# Nanobody substitutions against the Drosophila EXD2 exonuclease domain

The target was the 3'-5' exonuclease domain of Drosophila melanogaster exonuclease 3'-5' domain-containing protein 2: TTQWVLNELKNHCQTFKVLGFDCEWITVGGSRRPVALLQLSSHRGLCALFRLCHMKQIPQDLRELLEDDSVIKVGVAPQEDAMKLSHDYGVGVASTLDLRFLCVMAGHKPEGLGKLSKTHLNYTLDKHWRLACSNWEAKTLEPKQLDYAANDALMAVAIYQKLCRDL

The starting binder was a nanobody (VHH): QVQLVETGGGLVQPGGSLRLSCAASGFTISDYYMGWARQVPGKGLEWVSRISIGGDTYYQDSVKGRFTISRDNAKSTVYLQMNSLKPEDTAVYYCAKEAYTEEVWVILWGQGTQVTVSS

Predicted structure:
Amino acid sequence: TTQWVLNELKNHCQTFKVLGFDCEWITVGGSRRPVALLQLSSHRGLCALFRLCHMKQIPQDLRELLEDDSVIKVGVAPQEDAMKLSHDYGVGVASTLDLRFLCVMAGHKPEGLGKLSKTHLNYTLDKHWRLACSNWEAKTLEPKQLDYAANDALMAVAIYQKLCRDL
Amino acid sequence: QVQLVETGGGLVQPGGSLRLSCAASGFTISDYYMGWARQVPGKGLEWVSRISIGGDTYYQDSVKGRFTISRDNAKSTVYLQMNSLKPEDTAVYYCAKEAYTEEVWVILWGQGTQVTVSS
């Protein structure tokens, strides 16, 4: 069930109130479908990939974590993901923080996650367009899709930590 | 509290061997997929090996025949035996716990252990 992973994420947030935050969806016939996958990751290496398209409803504990304004949700353009979640599921996401703004504060260019990862972690994220455009609504996600989605959220937290050290 | 702690990294010459250990606490390792991933300098984080609940093992192509994943359920420990090491195997190696349901895929990473393969 999702309860145990949400409890673990909350426990990690007791010591560091930041979660990596990302979403995946598909487009059919030029129309965006509801967000299919929500990724949350902690500073302790826990990454949870919630398959919203396969849930009957958003679990209350997940809603509460997203709405908790004491927990920062970091990513690249995370407000755009938050707007999609609000539109698709009626869930508010509080305290989003765009890593590009943090980058500028630390004296760097505002860049996408792949470039931020390369610049700040000396790590090149393999962002194949086929994976980005793959079927996130599939009954079973392939290992490459899971790695791709988890890496995005994990790197967001790692970049946040690195940039905070540089301030 | 669920924890994964990697040990066994270090400096080794090309052609050498290392055995990484992942001590797991707070859960029963045989109930989950366990695995190893690595972050290679200048490259992305990539999966290296996985061991299924039933004990089936999986490897990325670049390490097949050189690396062996195993586990000792009684010691709650997962191992990665790395033989015939190459400079391109230089990376921070992370132990991973994976769980999957229809609704959630969960990955927990450890803190990592540095492996350096250099003359």
């Amino acid at each position: 069930t999702t309860q145990w992973v949400l409890n673990e994420l909350k426990n990690h947030c007791q010591t560091f109130k930041v979660l990596g935050f990302d979403c995946e969806w598909i487009t059919v016939g030029g129309s965006r479908r509801p967000v299919a996958l929500l990724q949350l990751s902690s500073h302790r290496g826990l990454c949870a990939l919630f398959r919203l398209c396969h849930m009957k409803q958003i679990p209350q504990d997940l809603r509460e974590l997203l709405e908790d304004d004491s927990v920062i949700k970091v990513g690249v353009a995370p407000q755009e993901d938050a707007m999609k979640l609000s539109h698709d599921y009626g869930v508010g996401v509080a305290s989003t923080l765009d890593l590009r703004f943090l980058c500028v504060m630390a004296g760097h260019k505002p860049e996408g996650l792949g470039k931020l990862s390369k610049t700040h972690l000396n790590y090149t994220l393999d962002k194949h367009w086929r994976l980005a455009c793959s079927n996130w609504e599939a009954k079973t996600l392939e290992p490459k899709q899971l790695d791709y989605a988890a890496n995005d959220a994990l790197m967001a937290v790692a970049i946040y930590q690195k940039l905070c050290r540089d301030l | 509290q669920v924890q994964l702690v990697e040990t066994g990294g270090g400096l080794v010459q090309p052609g050498g061997s290392l055995r990484l250990s992942c001590a797991a606490s707070g859960f029963t390792i045989s109930d989950y997929y366990m695995g190893w991933a690595r972050q290679v300098p200048g490259k992305g984080l990539e999966w290296v090996s996985r061991i299924s609940i039933g004990g089936d093992t999986y490897y990325q192509d670049s390490v097949k025949g050189r690396f062996t994943i195993s586990r000792d359920n009684a010691k709650s420990t997962v191992y990665l035996q790395m033989n015939s090491l190459k400079p391109e195997d230089t990376a921070v190696y992370y132990c991973a716990k994976e769980a999957y349901t229809e609704e959630v895929w969960v990955i927990l990473w450890g803190q990592g252990t540095q492996v350096t393969v250099s003359s």

The site centered on target strand G45 to R51, which paired backbone to backbone with binder E103, W105 and I107 in CDR3 and framework W109. The intervening binder side chains touched target T2, W4, V5, L46 and F50, while the framework also met target N122 to T124. Numbering is sequential along each chain and follows no antibody scheme.

Nothing was measured in a lab: every structure and outcome was a computed prediction. Each variant was built on the best design so far, called the parent.

## I107P

Binder I107 formed a backbone hydrogen bond with target C47. When modeled, I107P appeared to impair binding, and no reliable pose emerged. Proline lacks an amide hydrogen and restricts the backbone, so it probably disrupted the strand pairing.

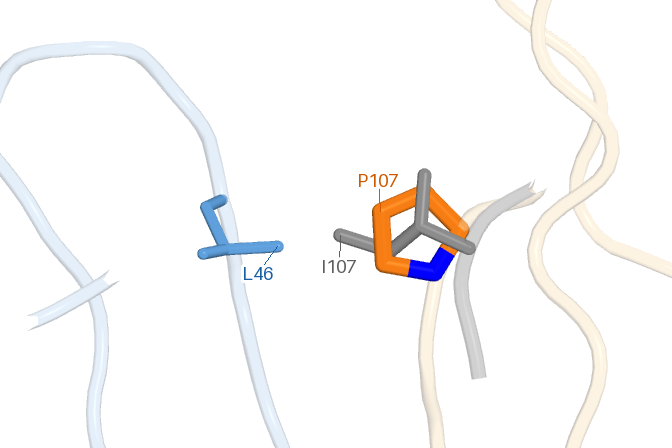
I107P near target L46, with the old binder laid onto the new pose, the old side chain gray, the new one orange and target residues blue. Only one of the repeated predictions is pictured each time, with dashes for its possible hydrogen bonds; the text follows the consensus of the predictions, so the two can differ.

## V104Y

Binder V104 rested against target T2 and F50. V104Y yielded a binder predicted to be equivalent to the parent. The tyrosine touched target T1, T2, W4 and V5 and hydrogen-bonded to W4 and the T1 backbone. Losses elsewhere, including the salt bridge from binder R50 to target D147, may have offset these gains.

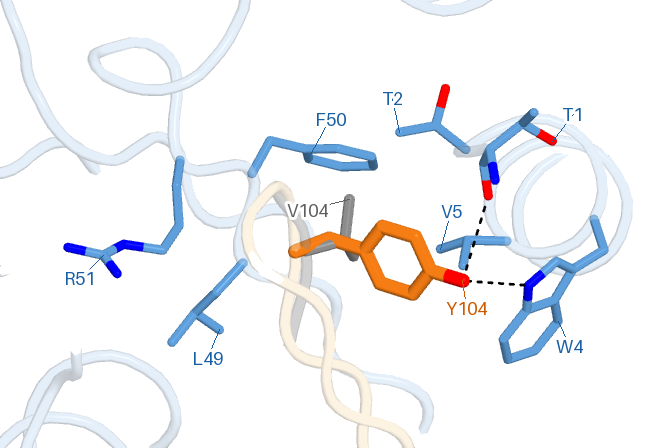
V104Y among target T1, T2, W4, V5 and F50.

## V106S/I107V

Binder V106 lay against target W4 and V5, and I107 paired with target C47. Compared with the parent, V106S/I107V produced equivalent predicted binding. The serine only grazed its surroundings, while the valine kept the backbone bond, suggesting that the pairing tolerated smaller side chains here.

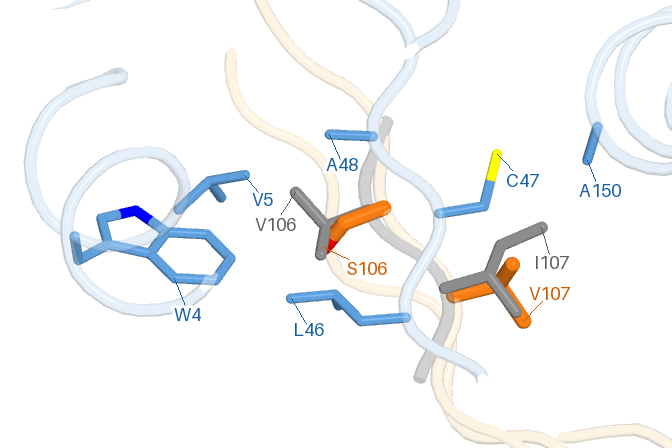
V106S/I107V beside target W4, V5, C47 and A150.

## Y100H/V106F

Binder Y100 hydrogen-bonded to target R51, and V106 touched target W4 and V5. With Y100H/V106F, binding was expected to increase, and this variant became the parent. H100 had no stable contact, whereas F106 covered target W4, V5, L46 and A48, and binder E103 gained a hydrogen bond to target T2. Wider hydrophobic packing may have helped, but so may removing the tyrosine.

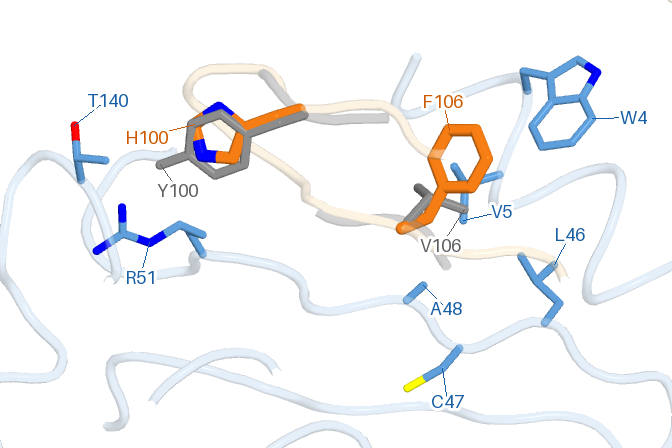
Y100H/V106F with target W4, V5, L46, A48 and R51.

## H100E/W105Y/I107V

Binder H100 lacked a regular partner, W105 paired with target L49 and touched L49, L146 and A150, and I107 paired with target C47. H100E/W105Y/I107V appeared to boost predicted binding and was carried forward. E100 brushed target T140, L141 and L146, both backbone bonds survived, and Y105 no longer reached target A150. Smaller side chains may have let the strand settle, though this variant could not separate the three effects.

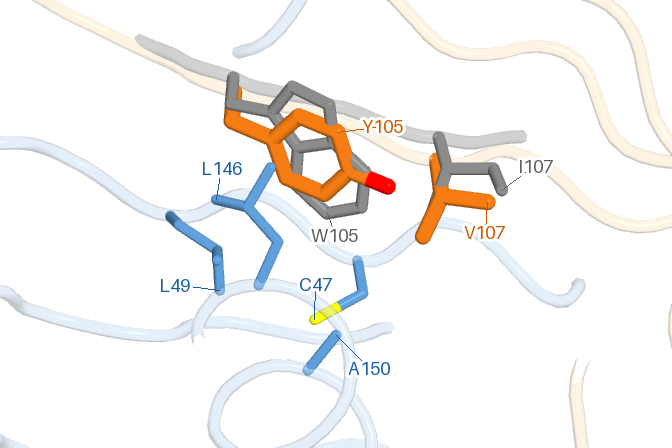
W105Y/I107V against target C47, L49, L146 and A150.

## T101A/F106Y/L108D

Binder T101 touched target T1, F106 met target W4, V5 and L46, and L108 also leaned on L46. Versus the parent, T101A/F106Y/L108D was predicted to be a far weaker binder. It had no dependable pose from which to read contacts. Placing a charged aspartate against hydrophobic target L46 was a plausible cause, but it was not tested alone.

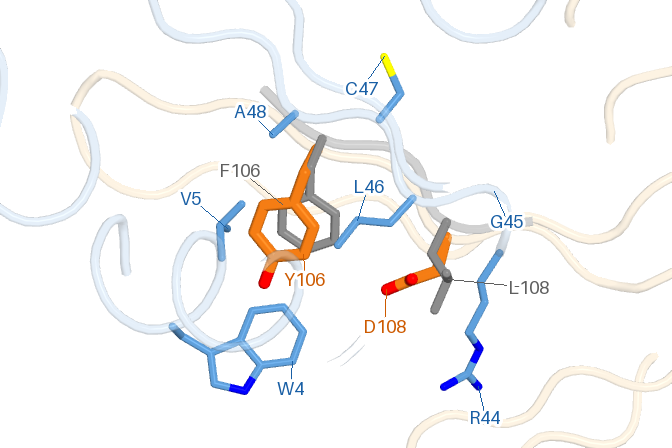
F106Y/L108D near target W4, V5, R44 and L46.

## E100Q

Binder E100 only skimmed target T140, L141 and L146. In the model, E100Q appeared to enhance binding, giving a new parent. Q100 remained peripheral, but binder Q39 gained a hydrogen bond to the target N122 backbone. At target D147, a hydrogen bond from binder W47 replaced the salt bridge from binder R50. Removing a negative charge may have suited this region, although the local contacts did not explain the gain.

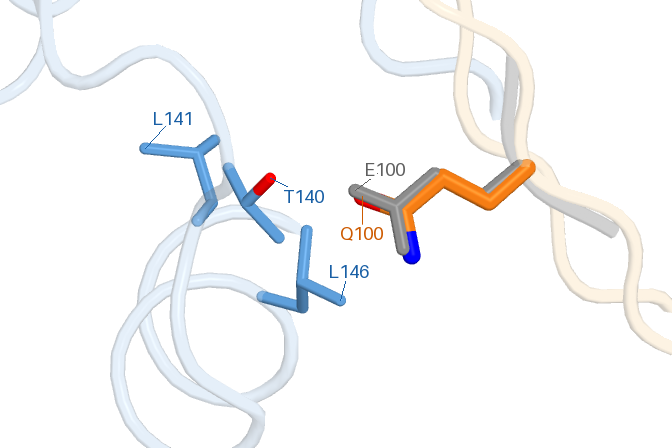
E100Q beside target T140, L141 and L146.

## D56N/Q100E/F106H

Binder D56, in CDR2, made no lasting contact, Q100 grazed target L141 and L146, and F106 touched target T1, W4, V5 and L46. D56N/Q100E/F106H yielded a binder computed to match the parent. H106 kept all those neighbors but T1, and contacts at the other two positions were unchanged. Since glutamine had just outperformed glutamate, another substitution may have compensated.

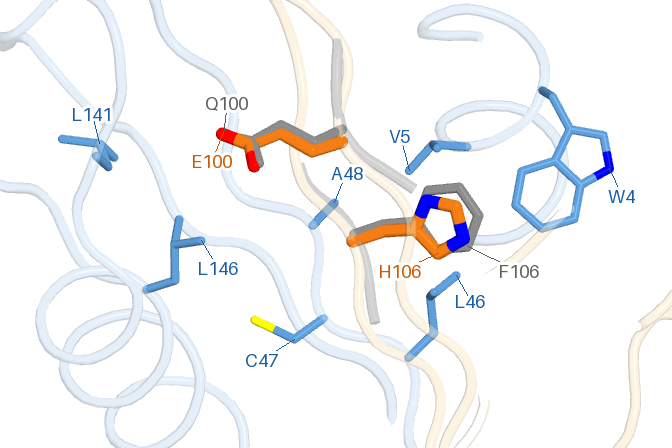
Q100E/F106H with target W4, V5, L46, L141 and L146.

## E102W/V107F

Binder E102 lightly touched target R51 and H54, and V107 paired with target C47. E102W/V107F produced looser predicted binding than the parent. W102 packed and hydrogen-bonded with target H54, and F107 reached target L146 and A150, but the hydrogen bonds from binder Q39 and W47 disappeared. Added bulk at either position may have shifted the framework.

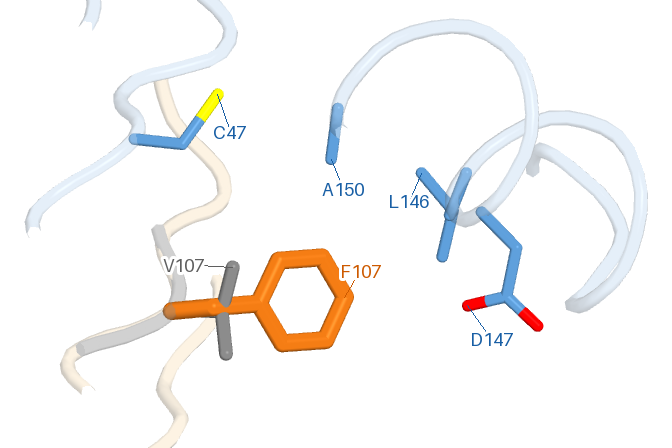
V107F near target C47, L146, D147 and A150.

## Y105W

Binder Y105 paired with target L49 and lay against L49 and L146. With Y105W, binding was expected to decrease. Tryptophan regained contact with target A150 and the binder R50 salt bridge returned, but hydrogen bonds from binder Q39, G42 and W47 were lost. This reversion supported tyrosine, perhaps because its smaller ring let the framework seat better.

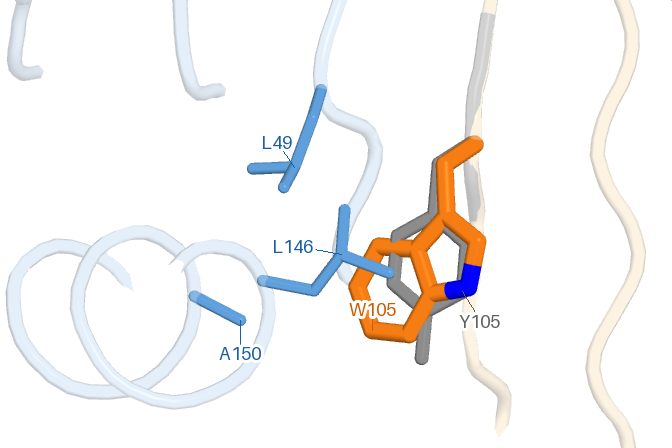
Y105W against target L49, L146 and A150.

## E102D/V107P

Binder E102 sat at the edge of target R51 and H54, and V107 bonded to the target C47 backbone. E102D/V107P appeared to compromise predicted binding severely. The binder could not be placed reliably. As with I107P, broken strand pairing was the likely cause, though E102D could have contributed.

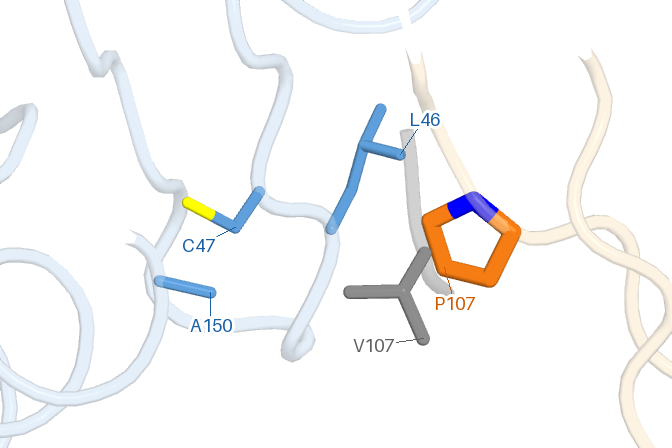
V107P near target L46, C47 and A150.

## V107I

Binder V107 held target C47 through its backbone. Versus the parent, V107I was probably the weaker binder in the model. The backbone bond persisted and the framework gained some packing, but binder W47 lost its hydrogen bond to target D147. Even one extra carbon may have disturbed the fit in this parent.

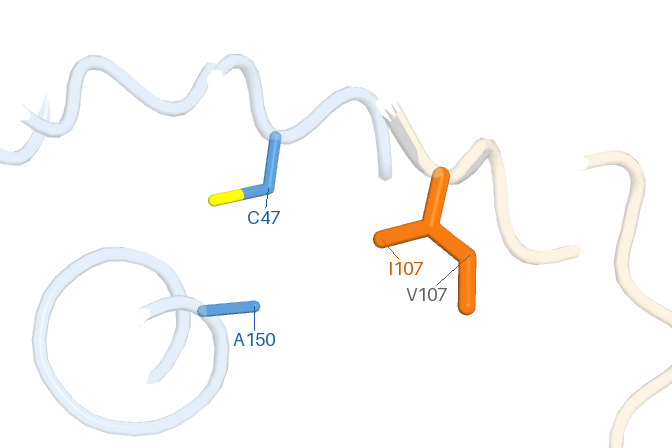
V107I beside target C47 and A150.

## V107P

Here the valine paired with target C47 was the only binder residue replaced. As modeled, V107P appeared to impair binding greatly, leaving no credible pose. Proline was therefore damaging without E102D, consistent with a need for regular strand geometry.

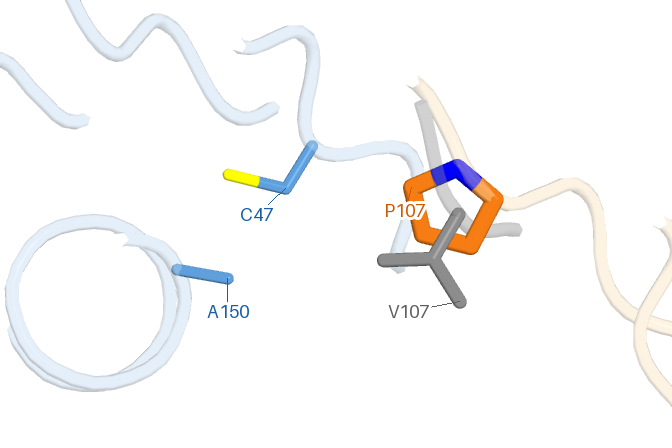
V107P with target C47 and A150.

## Q100E/F106Y/V107Y

Binder Q100 brushed target L141 and L146, F106 touched target T1, W4, V5 and L46, and V107 paired with target C47. Q100E/F106Y/V107Y yielded a binder predicted to be much looser. E100 had no settled contact, and Y106 stayed on the hydrophobic patch. Y107 met target L49, L146 and A150 and hydrogen-bonded to D147, while binder Q39, G42 and W47 lost hydrogen bonds. The resemblance to the V107F-containing variant suggested crowding at 107, without isolating it.

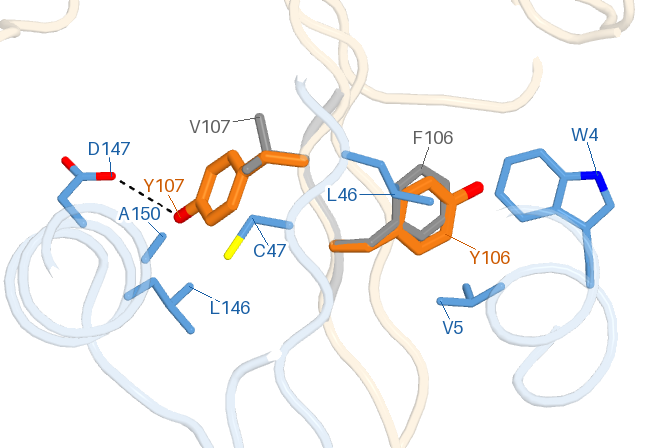
F106Y/V107Y among target W4, V5, L46, L146, D147 and A150.

## F106S

Binder F106 spanned target T1, W4, V5 and L46. F106S produced tighter predicted binding, and this variant became the parent. Serine retained packing only with target V5, and binder T101 and V104 came away from target T1. These losses did not explain the gain, though a small residue may have eased crowding against the target's first helix.

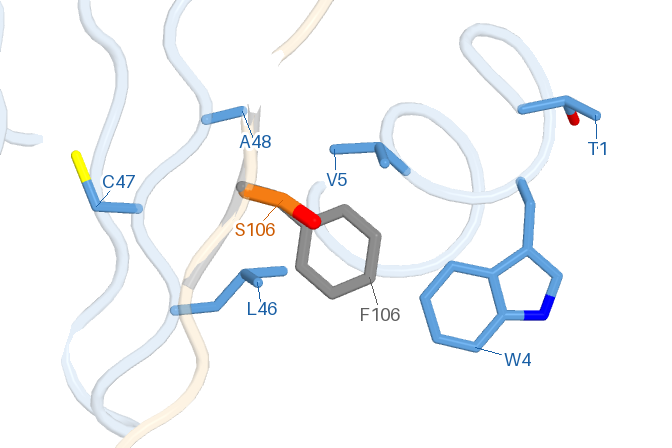
F106S beside target T1, W4, V5 and L46.

## I53T/Q100E/S106H

Binder I53, in CDR2, had no consistent contact, Q100 grazed target L146, and S106 touched target V5. With I53T/Q100E/S106H, binding was expected to stay level, so the parent was retained. T53 and E100 changed little at the interface, H106 reached target W4, V5 and L46, and binder E102 gained a salt bridge with target K139. Those additions may have balanced a cost from E100.

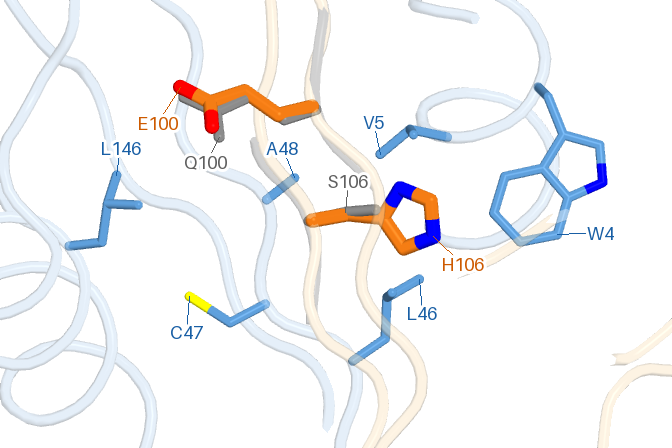
Q100E/S106H with target W4, V5, L46 and L146.

## Y100Q/W105Y/V106S/I107V

The best design carried these four substitutions, had a confidently modeled interface and was predicted to bind far better than the start: QVQLVETGGGLVQPGGSLRLSCAASGFTISDYYMGWARQVPGKGLEWVSRISIGGDTYYQDSVKGRFTISRDNAKSTVYLQMNSLKPEDTAVYYCAKEAQTEEVYSVLWGQGTQVTVSS

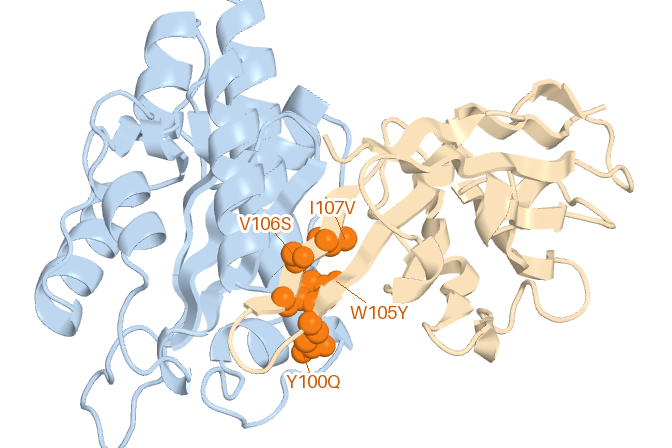
The final complex, with the target pale blue, the binder pale orange and the Y100Q/W105Y/V106S/I107V side chains as orange spheres.

The predictions favored an unbroken binder strand, with the backbones of 103, 105, 107 and 109 paired to target R51, L49, C47 and G45. Hydrophobic binder V104 and L108 covered target F50 and L46, while framework Q39, G42, L45 and W47 engaged target N122 to T124 and D147.

Single substitutions favored tyrosine over tryptophan at binder 105, valine over isoleucine at 107 and neutral glutamine over glutamate at 100. Position 106 accepted several side chains, with serine preferred to phenylalanine. The predictions argued clearly against proline at 107 and, from combined substitutions only, against aromatics there or aspartate at 108. Extra CDR3 contacts tended not to help when framework contacts were lost with them.